# Nanobody swaps at a helix and strand of HmoA

The nanobody covered a helix, a loop and the adjoining β-sheet edge of HmoA, a heme-degrading monooxygenase from Streptomycetaceae. The helix presented two arginines and a leucine, and the sheet carried two glutamates.

Target sequence: MVLEIAAMEIRAGAEDEFTAAYAEVRRSVLTHPGVHEIRLVRGVESTSRFMLLVEWEDVSTHEKFRQSEQFQTWRWTLAPYLAAPSQGEHYRDV

Starting nanobody: QVQLVESGGGLVQAEGSLRLSCLVSGDIDSDFILGWYRQAPGKQREFVARIIDDDLLVYADSVRGRFTISKDNSKKTLYLQMGSLQPEDTAVYYCRLAQRDRYWGQGTQVTVSS

A model of the two together, with the target as the first chain:
């Protein structure tokens, strides 16, 4: 299993609406068998900065997910709230 | 702390049925993910089934139509009803709860004989 970590910068003033939109699409992402966990955390020091944490079966599973309807729904629902493009990287436990 | 205790495994003939149980105890956050995984000898642990918000059921393709996940909130128990069992279903079955931390049960052995 691998952990995706992605910083998400949200437009100022849109944070609560973003969080509600995330709660809606979270269920859709979890219908994909290769997603083991998804978590969104919000910055304390920077309240418009969020970190997305996704546990994938492996990197290729995440790449396949990006071709899915769940990803299309995710992107179209959440992208309007982003102040800047977001990209994730994959990590393993040490 | 959270504890997960699996039970209901055993030896069963092909085409048979078993029902697995997972008793969940301890402090659970409001935003958790509860499901079943399995590990066959010499293979990596794989997803079997997940239940979300008591009504959204997700299955691996290999078990769809044969297995049914459910839970009883009053008993704090997650279930896996396994039907039409095949030798390929032979594995140790694990209950998993993911929230801030990740929790696994110790597993229950399921052996399907031909």
């Amino acid at each position: 299993m691998v952990l995706e970590i992605a910083a998400m910068e949200i437009r100022a003033g849109a944070e609560d609406e973003f969080t509600a939109a995330y709660a809606e699409v979270r269920r859709s992402v979890l219908t994909h068998p290769g997603v083991h966990e998804i978590r969104l955390v919000r910055g304390v020091e920077s309240t418009s900065r969020f970190m997305l944490l996704v546990e994938w079966e492996d990197v290729s599973t995440h790449e396949k997910f990006r071709q899915s309807e769940q990803f299309q729904t995710w992107r179209w629902t959440l992208a309007p709230y982003l102040a800047a493009p977001s990209q994730g990287e994959h990590y393993r436990d040490v | 702390q959270v504890q997960l205790v699996e039970s209901g495994g055993g030896l069963v003939q092909a085409e048979g049925s078993l029902r697995l149980s997972c008793l969940v105890s301890g402090d659970i956050d409001s935003d958790f993910i509860l499901g079943w995984y399995r590990q066959a000898p010499g293979k990596q642990r794989e997803f079997v089934a997940r239940i979300i918000d008591d009504d959204l059921l997700v299955y691996a393709d290999s078990v769809r139509g044969r297995f049914t996940i459910s839970k009883d909130n009053s008993k704090k128990t997650l279930y896996l009803q396994m039907g039409s069992l095949q030798p390929e279903d032979t594995a140790v079955y694990y209950c998993r709860l993911a929230q801030r931390d990740r929790y696994w049960g110790q597993g229950t052995q399921v052996t399907v004989s031909s």

Each mutant was compared with the parent sequence, meaning the best design up to that point. Residues are numbered sequentially along each chain, without an antibody scheme. All structures and outcomes were computed, and none was measured experimentally.

## R102S

Arg102 in the binder's CDR3 formed salt bridges with target Glu37 and Glu55. Predicted affinity went down with R102S, and the parent sequence stayed. The mutant had no reliable pose, possibly because serine could not pair with those charges.

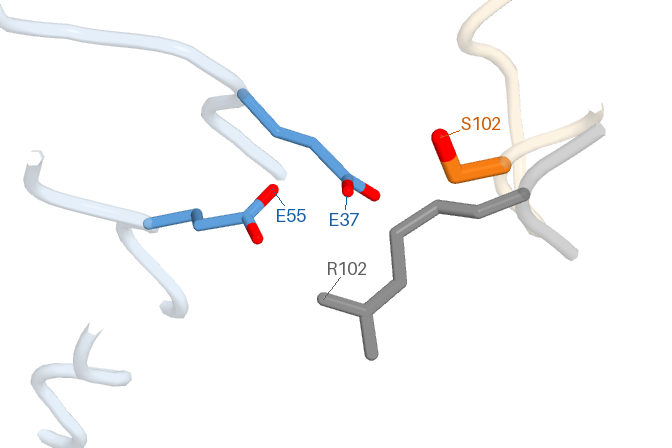
R102S overlaid on the parent's pose, with the old side chain gray, the new one orange, and target Glu37 and Glu55 blue. These views use one predicted model apiece and draw its polar contacts as dashes; a bond that most other predictions lack is treated as absent in the text.

## I33V

Ile33 in CDR1 rested against target Leu30 and Glu37. I33V was a probable wash and was not kept. Valine still reached Leu30, suggesting that the lost Glu37 contact mattered little.

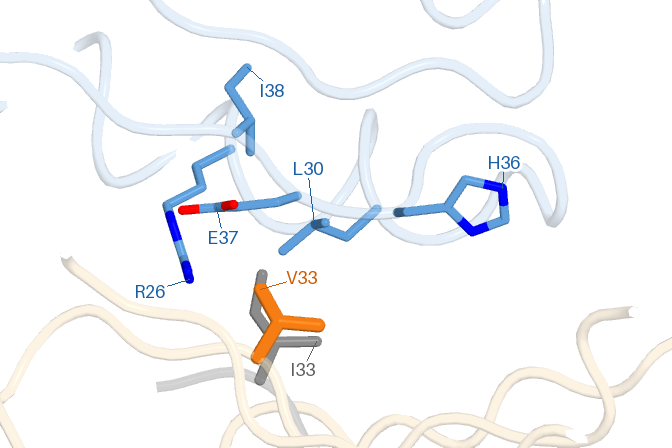
I33V with target Leu30 and Glu37.

## F32Y and D54G

Neither Phe32 in CDR1 nor Asp54 in CDR2 touched the target consistently. The expected effect on affinity was beneficial, and both swaps were kept. Tyr32 grazed target Arg26, while Gly54 made no steady contact. Binder Asp53 gained a salt bridge to Arg26 and lost its packing against target Arg27. Glycine may have let CDR2 adjust, but neither swap was tested alone.

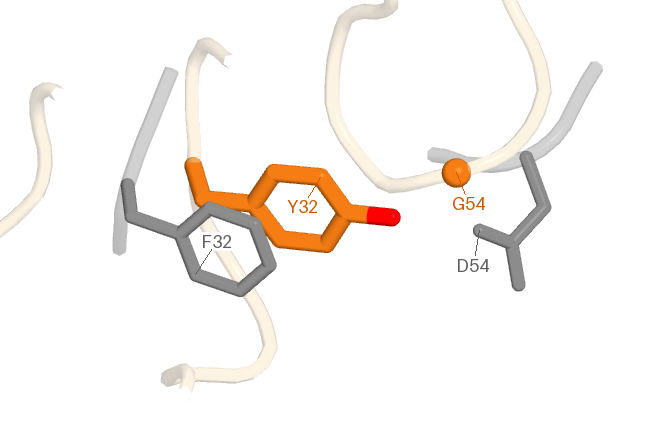
F32Y and D54G, with no target residue near enough to draw.

## I52T and D53R

In CDR2, Ile52 lay against target Leu30, and Asp53 paired with target Arg26 and Arg27. The predicted consequence for complex formation was a large loss, and both swaps were dropped. No dependable pose emerged. Arginine probably repelled the basic helix, and polar threonine may have suited the leucine poorly.

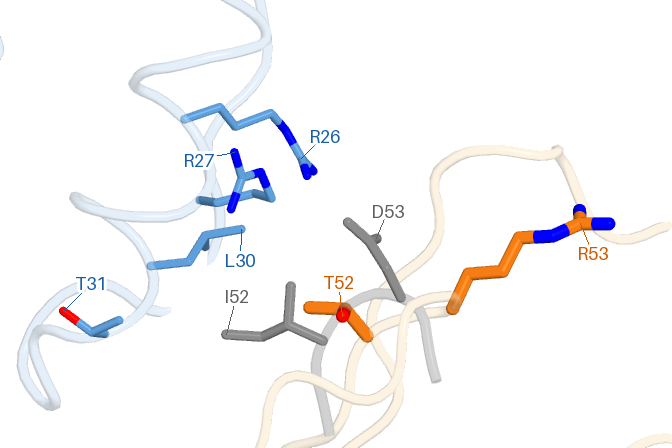
I52T and D53R with target Arg26, Arg27 and Leu30.

## D101G and R102S

In CDR3, Asp101 had no steady contact, while Arg102 bridged to target Glu37 and Glu55. Predicted affinity went up, and this mutant became the parent sequence. Gly101 made no lasting contact and Ser102 only brushed Glu37, so contacts did not explain the gain. R102S alone had hurt an earlier parent; perhaps removing Asp101 as well avoided leaving an unbalanced negative charge near the glutamates.

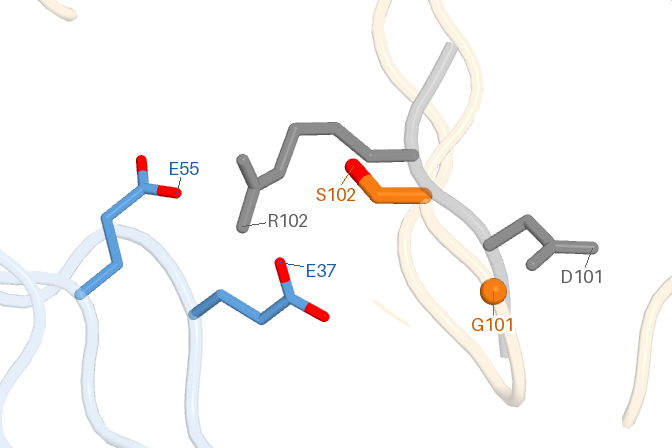
D101G and R102S with target Glu37 and Glu55.

## R50Q and D55A

In CDR2, Arg50 hydrogen-bonded to the backbone of target Leu30, Pro33 and Val35, and Asp55 paired with target Arg27. The swaps were a probable severe impairment and were discarded. The mutant could not be placed reliably. Glutamine may have been too short for the backbone bonds, and alanine could form no salt bridge.

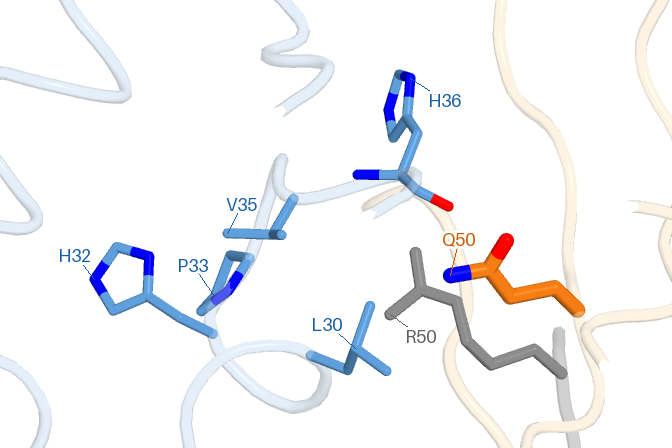
R50Q with target Leu30, Pro33 and Val35.

## D53T

Binder Asp53 formed salt bridges with target Arg26 and Arg27. The computed effect on affinity was strongly detrimental, so aspartate stayed. No convincing pose was found, suggesting that the helix needed a negative charge opposite it here.

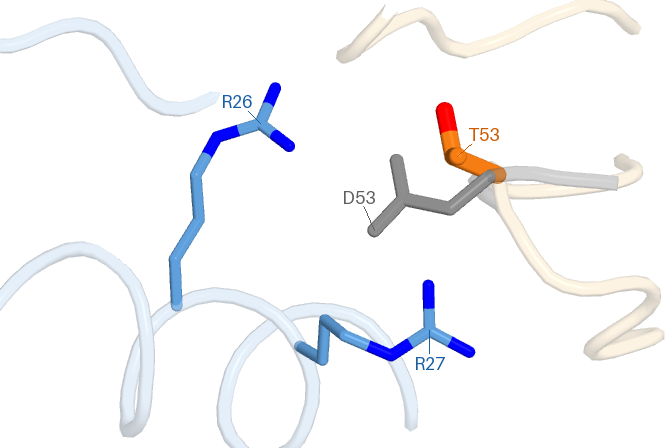
D53T with target Arg26 and Arg27.

## I52T

Binder Ile52 packed against target Leu30. Modelled complex formation suffered a large loss with I52T, which was rejected. Threonine scarcely reached Leu30. Among other changes, binder Asp53 lost both salt bridges, though Asp31 gained one to target Arg26. Weaker hydrophobic packing probably unsettled CDR2.

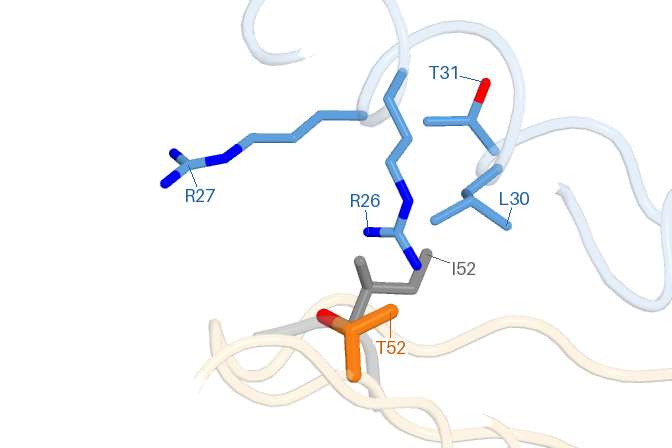
I52T with target Arg26, Arg27 and Leu30.

## I52V

Binder Ile52, still against target Leu30, was next shortened to valine. Predicted affinity rose, and the swap was kept. Val52 held on to Leu30, while binder Ile33 and Arg45 gained contacts with target Glu37 and Met1, respectively. Valine and threonine are nearly the same shape, so nonpolar character probably made the difference in this pose.

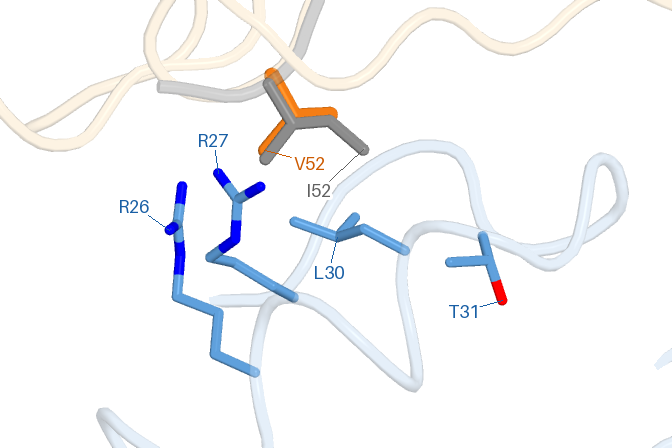
I52V with target Leu30 and Thr31.

## L56M and A98T

Leu56 in CDR2 touched target Arg27 and Thr31, and Ala98 in CDR3 touched target Glu37. The pair was a probable impairment and was dropped. Both positions kept their partners, with Met56 also reaching target Leu30 and Thr98 adding a hydrogen bond to Glu37 and packing against target Arg39. These added contacts left the decline unexplained.

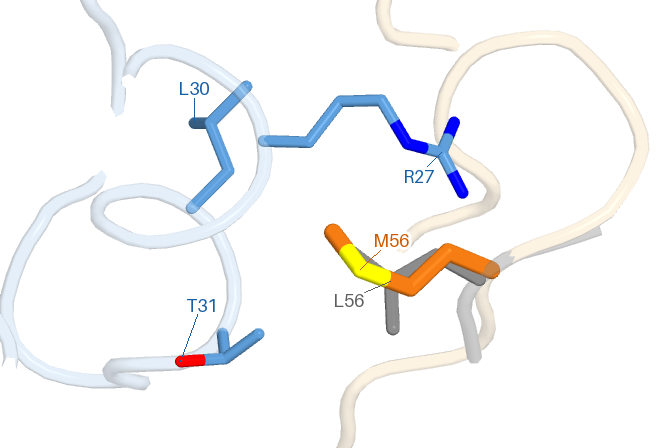
L56M with target Arg27, Leu30 and Thr31.

## V58D and Y59K

In CDR2, Val58 sat against target Thr31 and Pro33, and Tyr59 grazed Pro33. The expected effect on affinity was strongly detrimental, and the parent sequence stayed. The pose moved, leaving Asp58 just touching target Pro33 and Gly34, and Lys59 without a steady partner. Binder Phe47 also lost Pro33. A charge beside the nonpolar proline may have been costly, though either swap could have contributed.

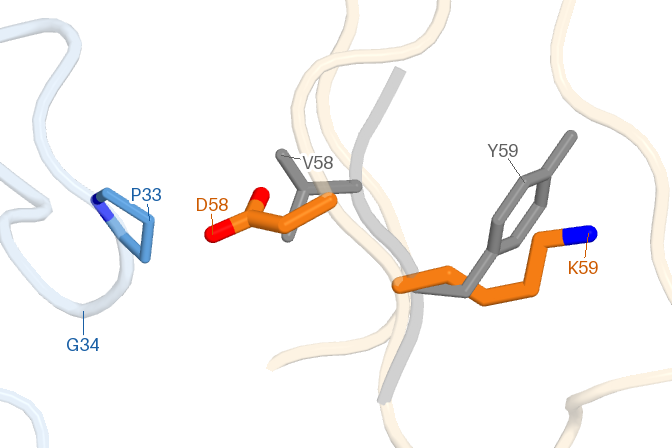
V58D and Y59K with target Pro33 and Gly34, the old binder overlaid on the new pose.

## V52S

Binder Val52 rested on target Leu30. The predicted consequence for complex formation was a large loss, so valine stayed. The mutant had no trustworthy pose, probably because small, polar serine could not supply the packing this arrangement relied on.

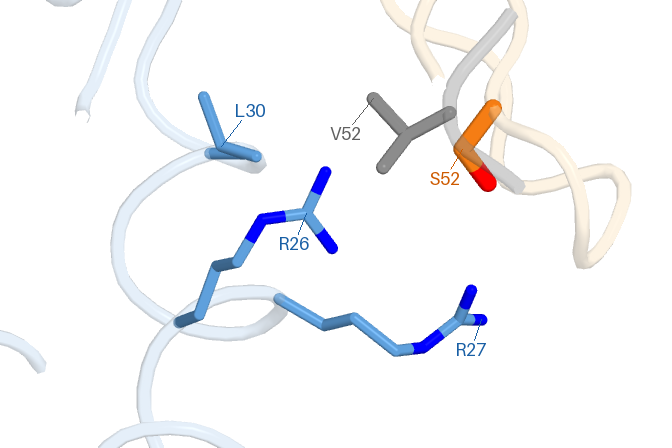
V52S overlaid on the parent's pose, with target Arg26, Arg27 and Leu30.

## I33V, V52S and R100N

Binder Ile33 and Val52 both touched target Leu30, and Ile33 also met Glu37. In CDR3, the Arg100 backbone hydrogen-bonded to target Arg39. Predicted affinity went up, and all three swaps were carried forward.

The pose shifted, placing Val33 against target Leu30 and Thr31, and Ser52 against Thr31. Asn100 lay against target Tyr22 and Arg39 and hydrogen-bonded to Tyr22 and the Leu40 backbone. Binder Asp29 and Asp31 gained salt bridges to target Arg26, while framework contacts with target Met1 disappeared. Alone, I33V had been neutral and V52S very harmful. The new pose and the asparagine's bonds may have made a hydrophobic residue at 52 unnecessary, but R100N was never isolated.

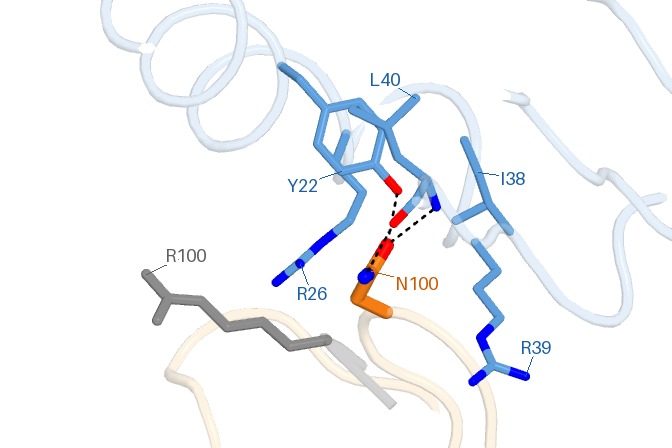
R100N with target Tyr22, Arg39 and Leu40, the old binder overlaid on the new pose.

## D53S and S102T

Binder Asp53 paired with target Arg27, and binder Ser102 hydrogen-bonded to target Glu37 through both backbone and side chain. The swaps were a probable severe impairment and were rejected. No reliable pose remained. Loss of the charge would fit the D53T result, although threonine's extra methyl might also have crowded Glu37.

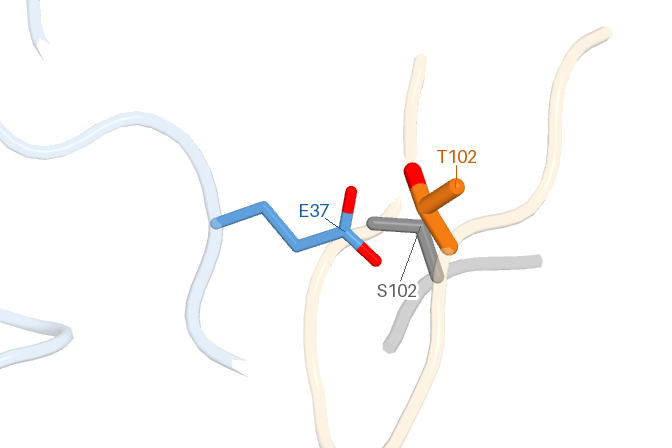
S102T with target Glu37.

## D31T, G54K and R96K

Binder Asp31 paired with target Arg26 and lay against Arg27, which binder Gly54 grazed. Arg96 in CDR3 bonded to the target's His36 backbone, Glu37 and Glu55. The computed effect on affinity was detrimental, and none was kept. Thr31 hydrogen-bonded to both arginines, but Lys54 brought a positive charge close to Arg27, and Lys96 retained only the His36 bond. Repulsion and lost salt bridges probably outweighed the new bonds.

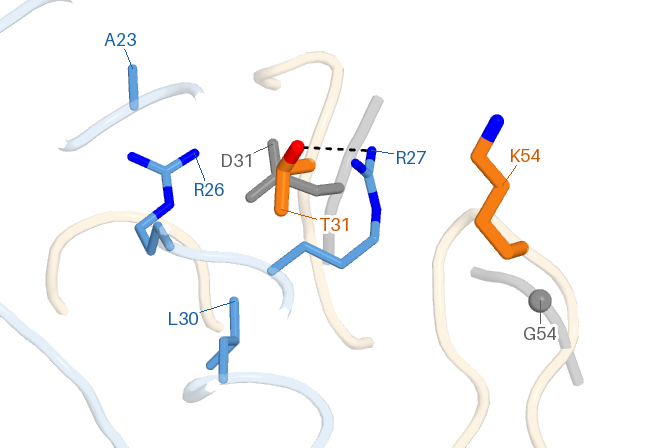
D31T and G54K with target Arg26 and Arg27.

## R50K and L56S

Binder Arg50 hydrogen-bonded to the backbone of target Leu30, His32 and Val35, while binder Leu56 by now only brushed target Thr31. Modelled complex formation showed a gain, and both swaps were kept. Lys50 bonded to the backbone of target His32, Pro33 and Val35 and rested against Pro33. Ser56 had no steady contact, and binder Asp31 moved its salt bridge from target Arg26 to Arg27. Lysine may have fitted the loop's carbonyls better, though the two swaps were not separated.

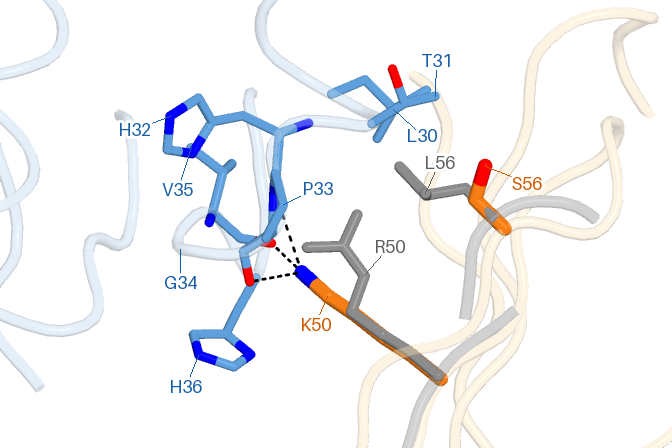
R50K and L56S with the target segment from Leu30 to His36.

## The resulting design and what HmoA favored

The R50K and L56S mutant was the best overall, with a confidently modelled interface and a far better predicted standing than the start. It carried F32Y, I33V, R50K, I52S, D54G, L56S, R100N, D101G and R102S.

Final nanobody: QVQLVESGGGLVQAEGSLRLSCLVSGDIDSDYVLGWYRQAPGKQREFVAKISDGDSLVYADSVRGRFTISKDNSKKTLYLQMGSLQPEDTAVYYCRLAQNGSYWGQGTQVTVSS

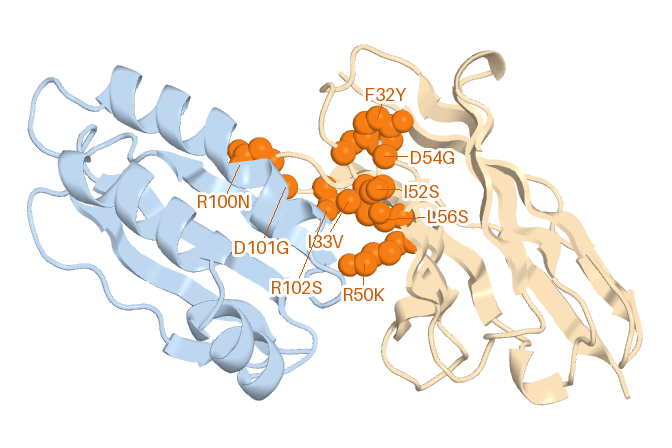
The final complex, with the target pale blue, the binder pale orange and side chains that differ from the start as orange spheres.

The predictions favored acidic binder residues facing target Arg26 and Arg27, most clearly Asp53, supported by Asp29 and Asp31. They favored nonpolar residues at binder positions 33 and 58 against the target's Leu30 to Pro33 stretch, and a long, positive hydrogen-bond donor at 50 for the loop backbone. At the sheet, the preferred design used Arg96 for target Glu37 and Glu55, Asn100 for target Tyr22 and Leu40, Gly101 for a backbone bond to target Ile38, and Ser102 for Glu37.

The predictions disfavored removing the charge at binder position 53, as well as combinations that put lysine at 54 and 96 or charges at 58 and 59. Two binder positions depended on context: 52 needed a nonpolar side chain until the pose shifted, and serine at 102 was favored only alongside Gly101.